# Shaping a minibinder against a Micromonospora immunity protein

An arginine near the end of the target chain stands out at this site, a long, charged side chain on a helix otherwise rich in leucine. The target is a contact-dependent growth inhibition system immunity protein from Micromonospora, possibly just one domain of it, and the binder was a 93-residue minibinder.

Target sequence: MATIEQLERSVWPDPGSDASFLVTRCAHLRRKPLAEFTVEDLRMMLGQEIGVPALLPLAVQVLLRDPLVEGDYYPGDLLSNVLRLPD

Starting binder: LAKKLIKIIIKAFKSSKSKEVKKALPDFKEALKLLRSVKVDDPKDEKDEKDPKYKEKMKKAKKLAKKLAKAIKLLAKHEKGFPKIILKAFKNQ

Predicted structure:
């Protein structure tokens, strides 16, 4: 039921009609219930460094079951984005 | 948060009693360093997706992720407490 928007207590403005797919999708994902996040949702948002405190624990759970889980790009693409997160 | 994750993983490799796990640590560290140097962002448009340089970087990242996943699977197989340590470290938000 919780969303990144609720947990951060910060509302992003709606993206413009000219916004890229990536910008638009990330904005929508900030309002998506965390319980509904797919592997690709996690991969994309962590790759953009959005919602990391909320999403990293979820991604860790997924990766412990299968570190080669695949979003839209390749087996292990979620793992790649997690391990590239800046300090 | 991310630094904490990597530190826990490396500590688990170093403290392992398994020769197989200990031998995998240098390969894990090298693959991690190389993966972090591969700057492959999500494609912004169709040109990016078709760019041979983008495709080569994606192929390299895929290969490195496979190596890293294999090492993590080996660690988890030999260190049965490792998954619990990781989950506990990230459960308290």
């Amino acid at each position: 039921m919780a969303t990144i928007e609720q947990l951060e207590r910060s509302v992003w403005p709606d993206p413009g009609s000219d916004a890229s797919f990536l910008v638009t999708r990330c904005a929508h994902l900030r309002r998506k219930p965390l319980a509904e996040f797919t592997v690709e949702d996690l991969r994309m948002m962590l790759g953009q460094e959005i919602g990391v405190p909320a999403l990293l624990p979820l991604a860790v759970q997924v990766l412990l079951r299968d570190p080669l889980v695949e979003g839209d790009y390749y087996p292990g693409d979620l793992l790649s984005n997690v391990l590239r997160l800046p300090d | 948060l991310a630094k904490k994750l990597i530190k826990i993983i490396i500590k688990a490799f170093k403290s392992s009693k398994s020769k197989e796990v200990k031998k995998a640590l240098p390969d894990f560290k090298e693959a991690l360093k190389l993966l972090r140097s591969v700057k492959v962002d999500d494609p912004k448009d169709e040109k990016d997706e078709k760019d041979p340089k983008y495709k080569e970087k994606m192929k390299k990242a895929k290969k490195l992720a496979k190596k890293l996943a294999k090492a993590i699977k080996l660690l988890a197989k030999h260190e049965k407490g490792f998954p619990k340590i990781i989950l506990k470290a990230f459960k308290n938000q």

All structures here were computer models, and the effects on binding were predicted from them rather than measured.

That arginine, the target's Arg84, lay against the end of binder helix 2. Binder helix 4 ran past the target's Pro67, Leu68 and Tyr73 to Gly76, while helix 5 covered a greasy patch from Leu56 to Leu64. Substitutions always refer to the binder, and each mutant was built on and compared with the best design so far.

## L68Q/A69E/I72M

This mutant was a much poorer predicted binder. Binder Leu68 and Ile72 had rested against the target's Leu83 and Leu79. Gln68 only grazed target Ser80, Glu69 left target Pro67 for Pro75, and Met72 met target Leu68 as the whole binder shifted. Polar groups probably suited this hydrophobic surface badly.

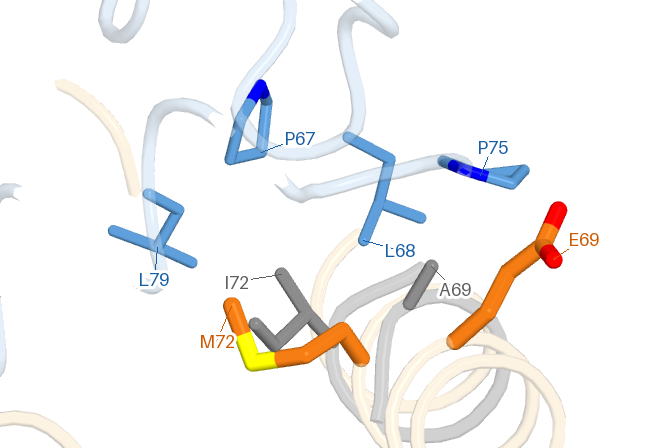
A69E and I72M near target Pro67, Leu68, Pro75 and Leu79, with the old binder laid onto the new pose, old side chains gray, new ones orange and target residues blue. Only one of the repeated predictions is pictured each time, with dashes for its possible hydrogen bonds; only those that persist from model to model count as bonds in the text.

## Y54W/A61H/F90L

These substitutions gave a predicted gain and were carried forward. Binder Trp54 lay against target Tyr73, which the tyrosine had only brushed. His61 kept the alanine's contact with target Tyr74 and also reached Arg84, and Leu90 added target Val60 to Leu56 and Pro57. Larger rings and a branched aliphatic group plausibly fitted these surfaces more closely, though the credit could not be divided.

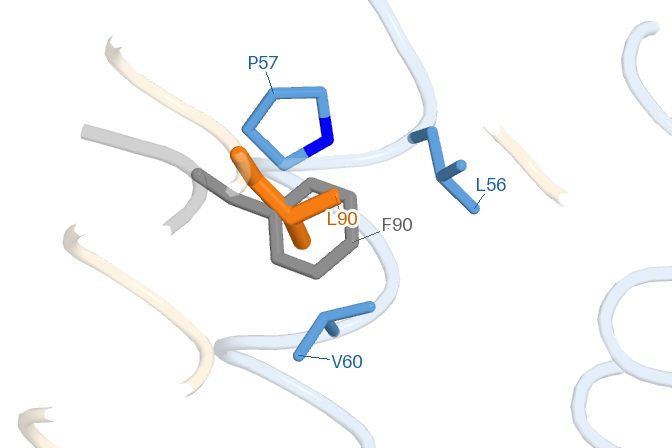
F90L beside target Leu56, Pro57 and Val60.

## A2V/A69R/L87E

The result was a large predicted loss. Binder Val2 kept the contact with target Leu85, and Arg69 gave up target Pro67 while hydrogen bonding to the backbone of Pro75. Binder Leu87 had covered the target's Val60, Gln61 and Leu64, but Glu87 scarcely reached Leu64. Replacing that hydrophobic cover with a carboxylate was a likely cost.

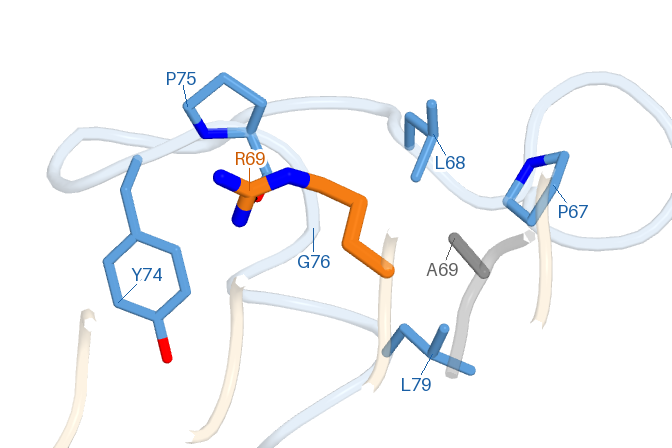
A69R among target Pro67, Leu68, Pro75 and Gly76.

## A65Y/A69F/I86F

Predicted binding fell sharply. Binder Ala65 had sat against target Gly76, whereas Tyr65 met Tyr74 instead, and Phe69 lost target Pro67. Phe86 traded target Val60 for Leu63, Pro67 and Leu79. Binder Leu68 also left target Leu83, suggesting that the rings on helix 4 disturbed a close fit.

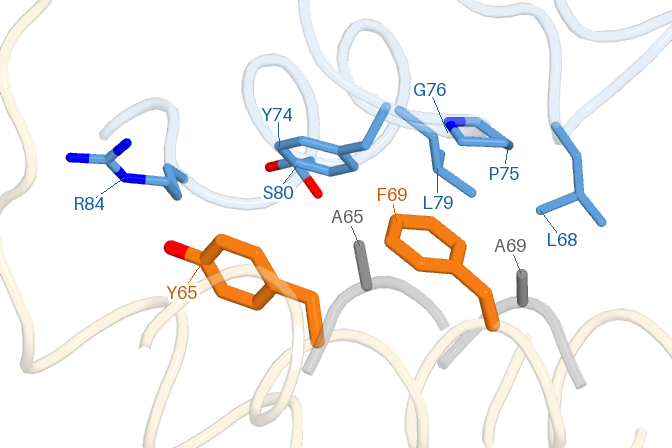
A65Y and A69F near target Leu68, Tyr74 and Gly76, with the old binder laid onto the new pose.

## R36S/K44H/E49D

This combination was a far poorer predicted binder. Binder Arg36 had hydrogen bonded to the backbone of target Leu83 and Leu85 and formed a salt bridge with Asp87, all beyond a serine's reach. Asp49 lost a faint contact with target Tyr73. His44 gained hydrogen bonds to target Glu40 and Tyr73, which apparently did not compensate.

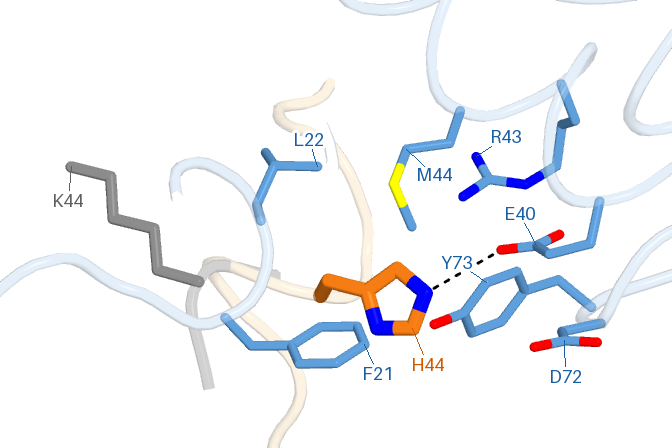
K44H near target Phe21, Glu40, Met44 and Tyr73, with the old binder laid onto the new pose.

## P83Y/I86Y/L90S

A large predicted loss followed. Binder Tyr83 still met target Leu64, and Tyr86 still met Val60 and Leu64. Ser90, however, retained only target Val60, uncovering Leu56 and Pro57. A small polar side chain was probably inadequate there, and the tyrosines reached nothing new.

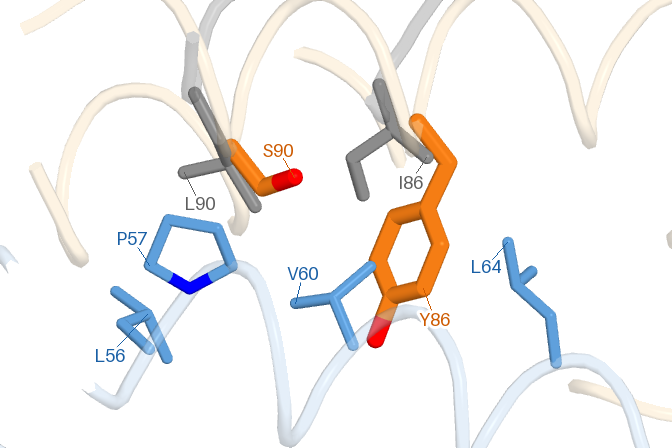
L90S and I86Y against target Leu56, Pro57, Val60 and Leu64.

## L1I/D42L/A65V

This mutant was a poorer predicted binder. Binder residue 1 moved from target Leu56 to Val82 and Leu85. Leu42 touched target Arg84 but could not replace the aspartate's salt bridge with Arg43, a plausible source of the loss. Val65 stayed against target Gly76, so a modest increase in size seemed to fit there.

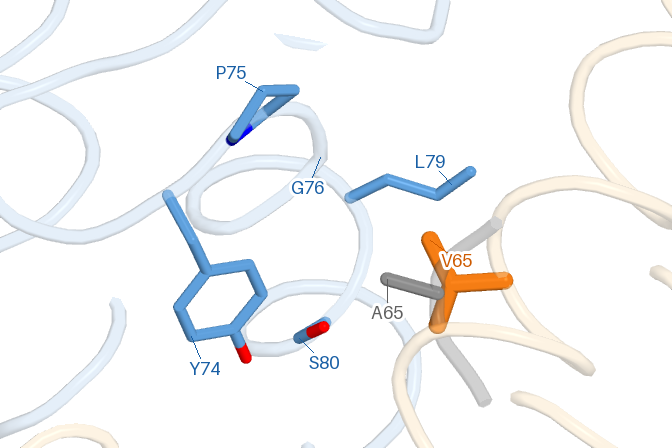
A65V beside target Tyr74, Gly76 and Ser80.

## K39D/D42E/K66A

This mutant was a better predicted binder and became the best design so far. Binder Glu42 kept the salt bridge with target Arg43 and the contact with Leu22, despite approaching the like-charged target Glu40. Asp39 brushed target Arg84, where the lysine had made no lasting contact, and Ala66 remained marginal. Binder Glu49 also gained a hydrogen bond to target Tyr73. Less positive charge near the target's arginines may have helped.

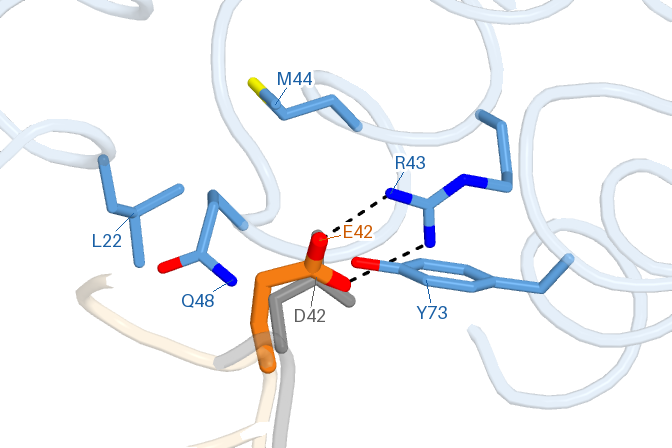
D42E near target Leu22, Arg43 and Gln48.

## R36F/D45Q/M58L

The predicted loss was large, and the binder could not be placed reliably. Phenylalanine could supply neither the hydrogen bonds nor the salt bridge of binder Arg36. Binder Asp45 had bonded to the backbone of target Phe21, and Met58 had spanned target Tyr73 and Tyr74, so any of these changes could have contributed.

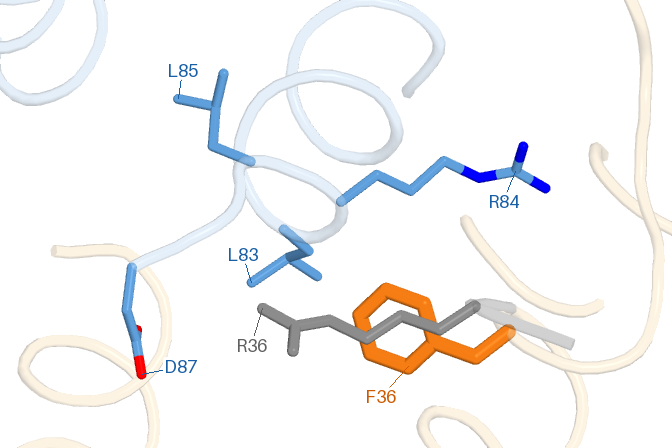
R36F beside target Leu83, Arg84, Leu85 and Asp87.

## I9M/R36Y/I86F

Predicted binding was much weaker. Binder Tyr36 kept a hydrogen bond to the backbone of target Leu83 but lost the links to Leu85 and Asp87. Met9 stayed at the margin, and Phe86 touched target Val60 and Leu64 as the isoleucine had. The clearest change pointed to a neutral hydroxyl being a poor stand-in for a guanidinium group.

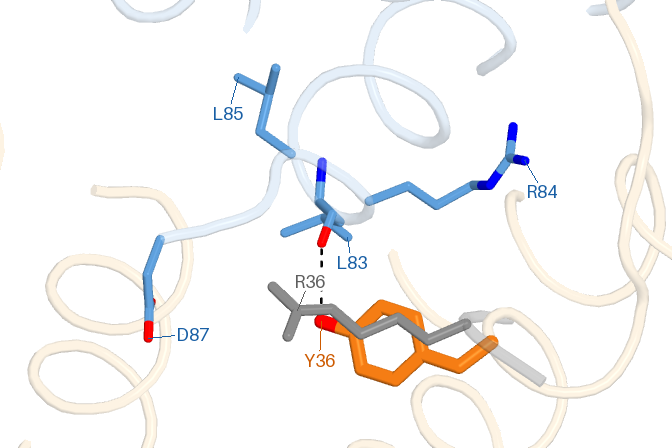
R36Y beside target Leu83, Arg84, Leu85 and Asp87.

## V40G/E42Y/I86F

These changes produced a large predicted loss. Binder Gly40 lost the valine's backbone hydrogen bond to target Arg84, and Tyr42 abandoned target Arg43 and Leu22. Phe86 kept the isoleucine's partners. Binder Lys44 also lost its backbone pairing with target Phe21 and Leu22, suggesting that a flexible glycine and a missing salt bridge loosened the loop.

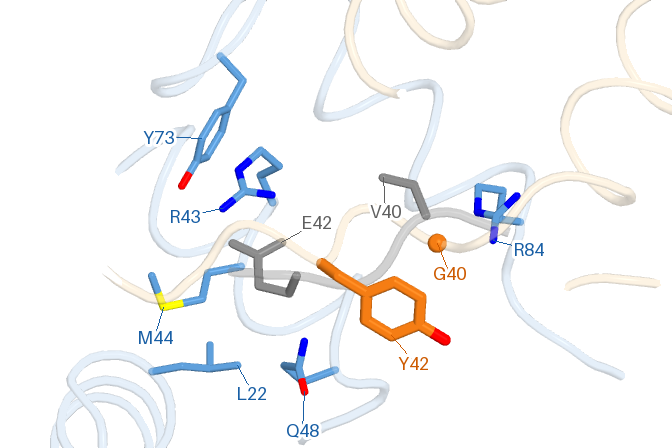
E42Y and V40G near target Leu22, Arg43 and Arg84.

## K62L/A65R/I72E

This was a far poorer predicted binder, with no dependable binding mode. Binder Lys62 had lain along target Tyr74, Ala65 against Gly76 and Ile72 against Leu79. An arginine probably crowded the close approach to the glycine, while a glutamate would have put charge against a leucine.

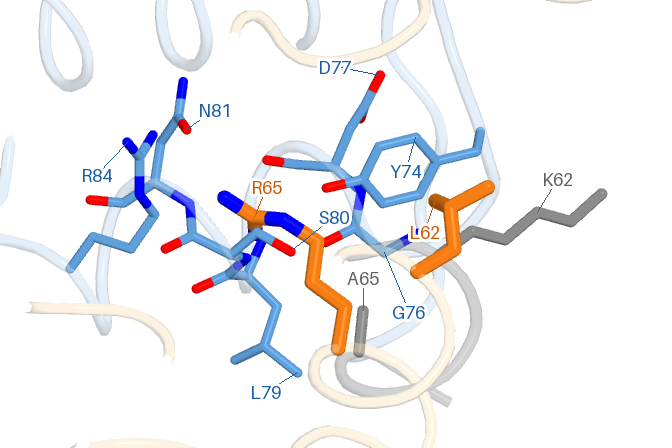
A65R and K62L near target Tyr74, Gly76 and Ser80, with the mutant laid onto the earlier design's pose.

## I9L/A66G/I72T

The modelled affinity dropped steeply. Binder positions 9 and 66 stayed peripheral, but Thr72 touched target Pro67 in place of Leu79, and binder Ile86 came away from target Val60 and Leu64. The smaller, more polar threonine may have underfilled its space, and glycine may have weakened helix 4.

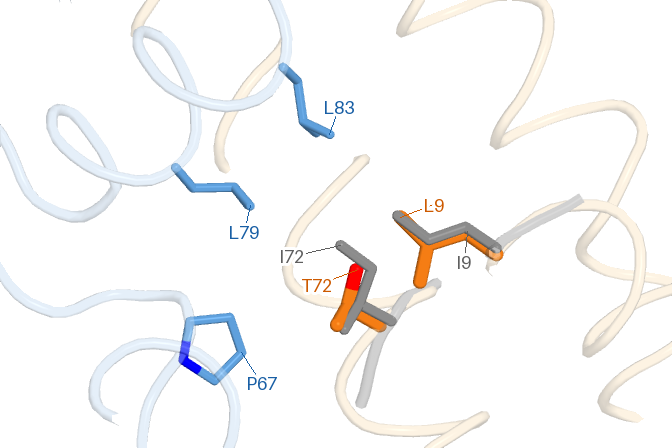
I72T and I9L near target Pro67, Leu79 and Leu83.

## P43M/W54I/H61Y

Here the predicted loss was large. Binder Ile54 no longer reached target Tyr73, and Met43 lost the proline's light contacts with target Leu22 and Tyr73. Tyr61 kept the histidine's partners, target Tyr74 and Arg84. Losing the broad tryptophan ring likely mattered, and removing the proline may have relaxed the loop, since binder Val40 lost its bond to target Arg84.

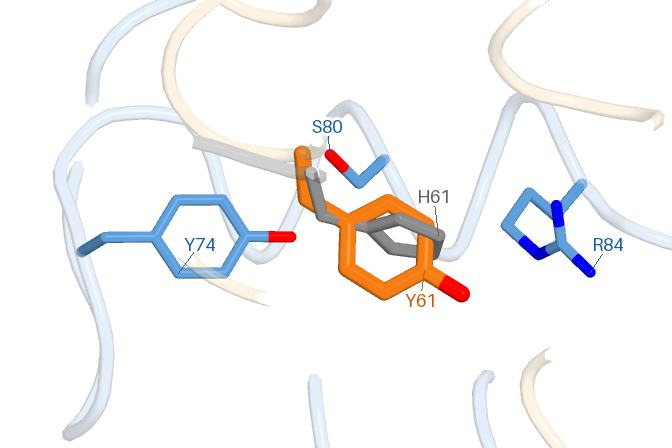
H61Y beside target Tyr74, Ser80 and Arg84.

## D39Q/A65R/Q93W

The mutant was a much poorer predicted binder, and its position on the target was uncertain. Binder Asp39 and Gln93 had only skimmed target Arg84 and Pro53. Ala65, by contrast, had sat directly against target Gly76, making the bulky arginine the likeliest cause, though it was not tested alone.

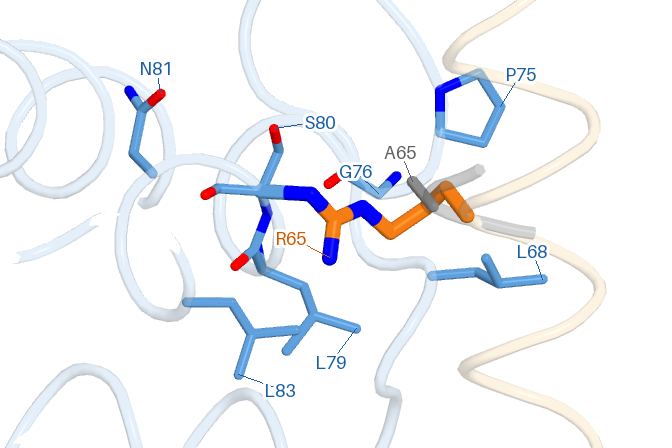
A65R among target Leu68, Gly76, Leu79 and Ser80.

## I9E/E42D/L90K

A large predicted loss came with no trustworthy model of the complex. Aspartate at binder position 42 had paired with target Arg43 in earlier designs, so it was the least suspect. Lys90 brought charge to the position covering target Leu56, Pro57 and Val60. Glu9 replaced an isoleucine that hardly met the target but may have supported the binder's core.

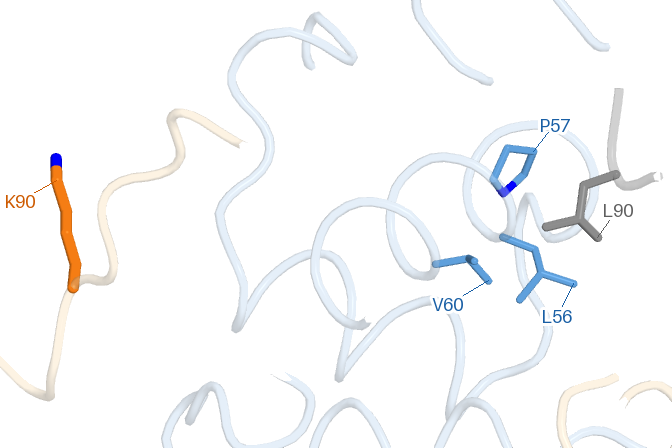
L90K near target Leu56, Pro57 and Val60, with the mutant laid onto the earlier design's pose.

## E49Q/A65E/L68V

Predicted binding was far weaker, and no convincing placement emerged. Binder Glu49 had hydrogen bonded to target Tyr73, something glutamine might still do. More probably, Glu65 was too large and charged to face target Gly76, or Val68 was too short to reach target Leu83.

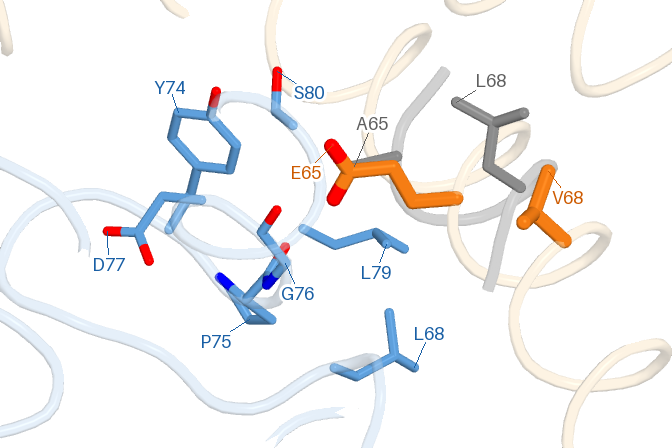
A65E and L68V near target Gly76, Asp77, Leu79 and Ser80.

## I72R/P83A/L90I

This set also brought a large predicted loss, leaving the binding mode unresolved. Binder Pro83 had touched target Leu64, and Leu90 had covered target Leu56, Pro57 and Val60. Those replacements stayed nonpolar, so suspicion fell mainly on Arg72, a long, charged residue where isoleucine had met target Leu79.

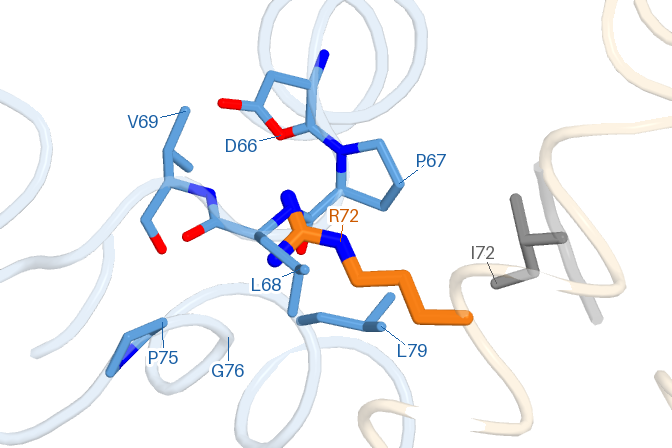
I72R near target Pro67, Leu68 and Leu79, with the mutant laid onto the earlier design's pose.

## L35F/R36Y/I72W

The outcome was a far poorer predicted binder. Binder Phe35 kept target Ser80 and Arg84, while Trp72 retained target Leu79 and added Leu63, Leu64 and Pro67. Tyr36 again lacked the arginine's links to target Leu85 and Asp87, and binder Leu32 left target Leu83. Those losses could have masked any benefit from the tryptophan.

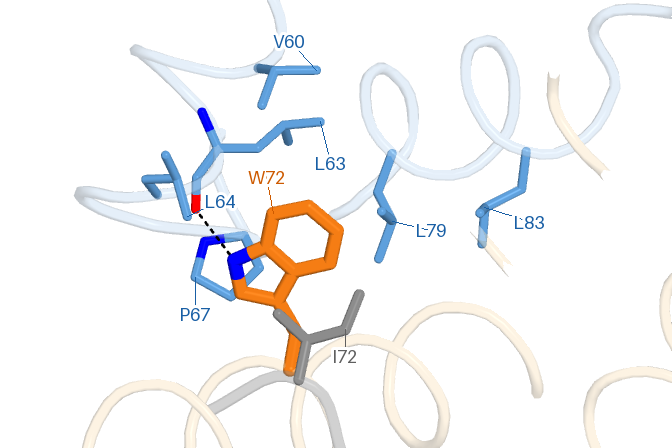
I72W among target Leu63, Leu64, Pro67 and Leu79.

## What this target wants from a binder

The best design overall combined Y54W/A61H/F90L with K39D/D42E/K66A. It was a better predicted binder than the start, and its interface was modelled with confidence.

Final binder: LAKKLIKIIIKAFKSSKSKEVKKALPDFKEALKLLRSVDVDEPKDEKDEKDPKWKEKMKKHKKLAAKLAKAIKLLAKHEKGFPKIILKALKNQ

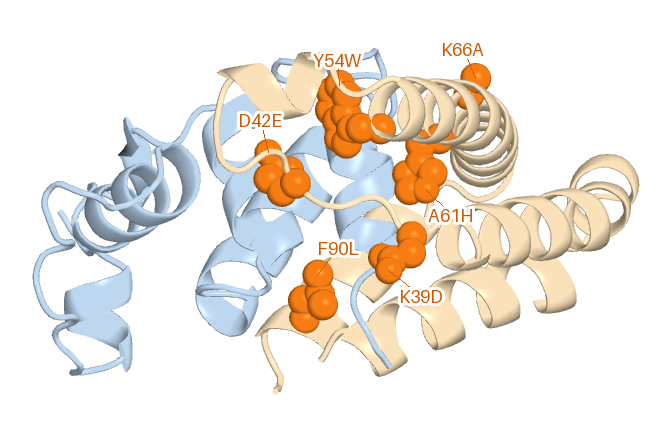
The final complex, with the target pale blue, the binder pale orange and the side chains that differ from the start as orange spheres.

Because substitutions came in groups, the preferences at single positions were inferences. The predictions favored a hydrophobic center, with binder Leu32 and Leu68 against target Leu83, Ile72 against Leu79, and Ile86, Leu87 and Leu90 over the patch from Leu56 to Leu64. They favored alanine at binder positions 65 and 69, where helix 4 came close to target Gly76, Pro67 and Leu68. Beside the target's Tyr73 and Tyr74, the preferred designs carried the rings of binder Trp54 and His61.

At the edges, the predictions favored binder Arg36, bonded to the target backbone and Asp87, and an acidic residue at binder position 42 facing target Arg43. They also favored a loop that kept the backbone bonds from binder Val40 to target Arg84 and from binder Lys44 to target Phe21 and Leu22.

The changes to avoid, by these predictions, were replacing binder Arg36, putting bulk or charge at positions 65 and 69, and introducing polar side chains at 68, 72, 87 or 90. Aromatic residues at position 86 appeared only in poorer predicted binders, and additional contacts did not by themselves guarantee a predicted gain.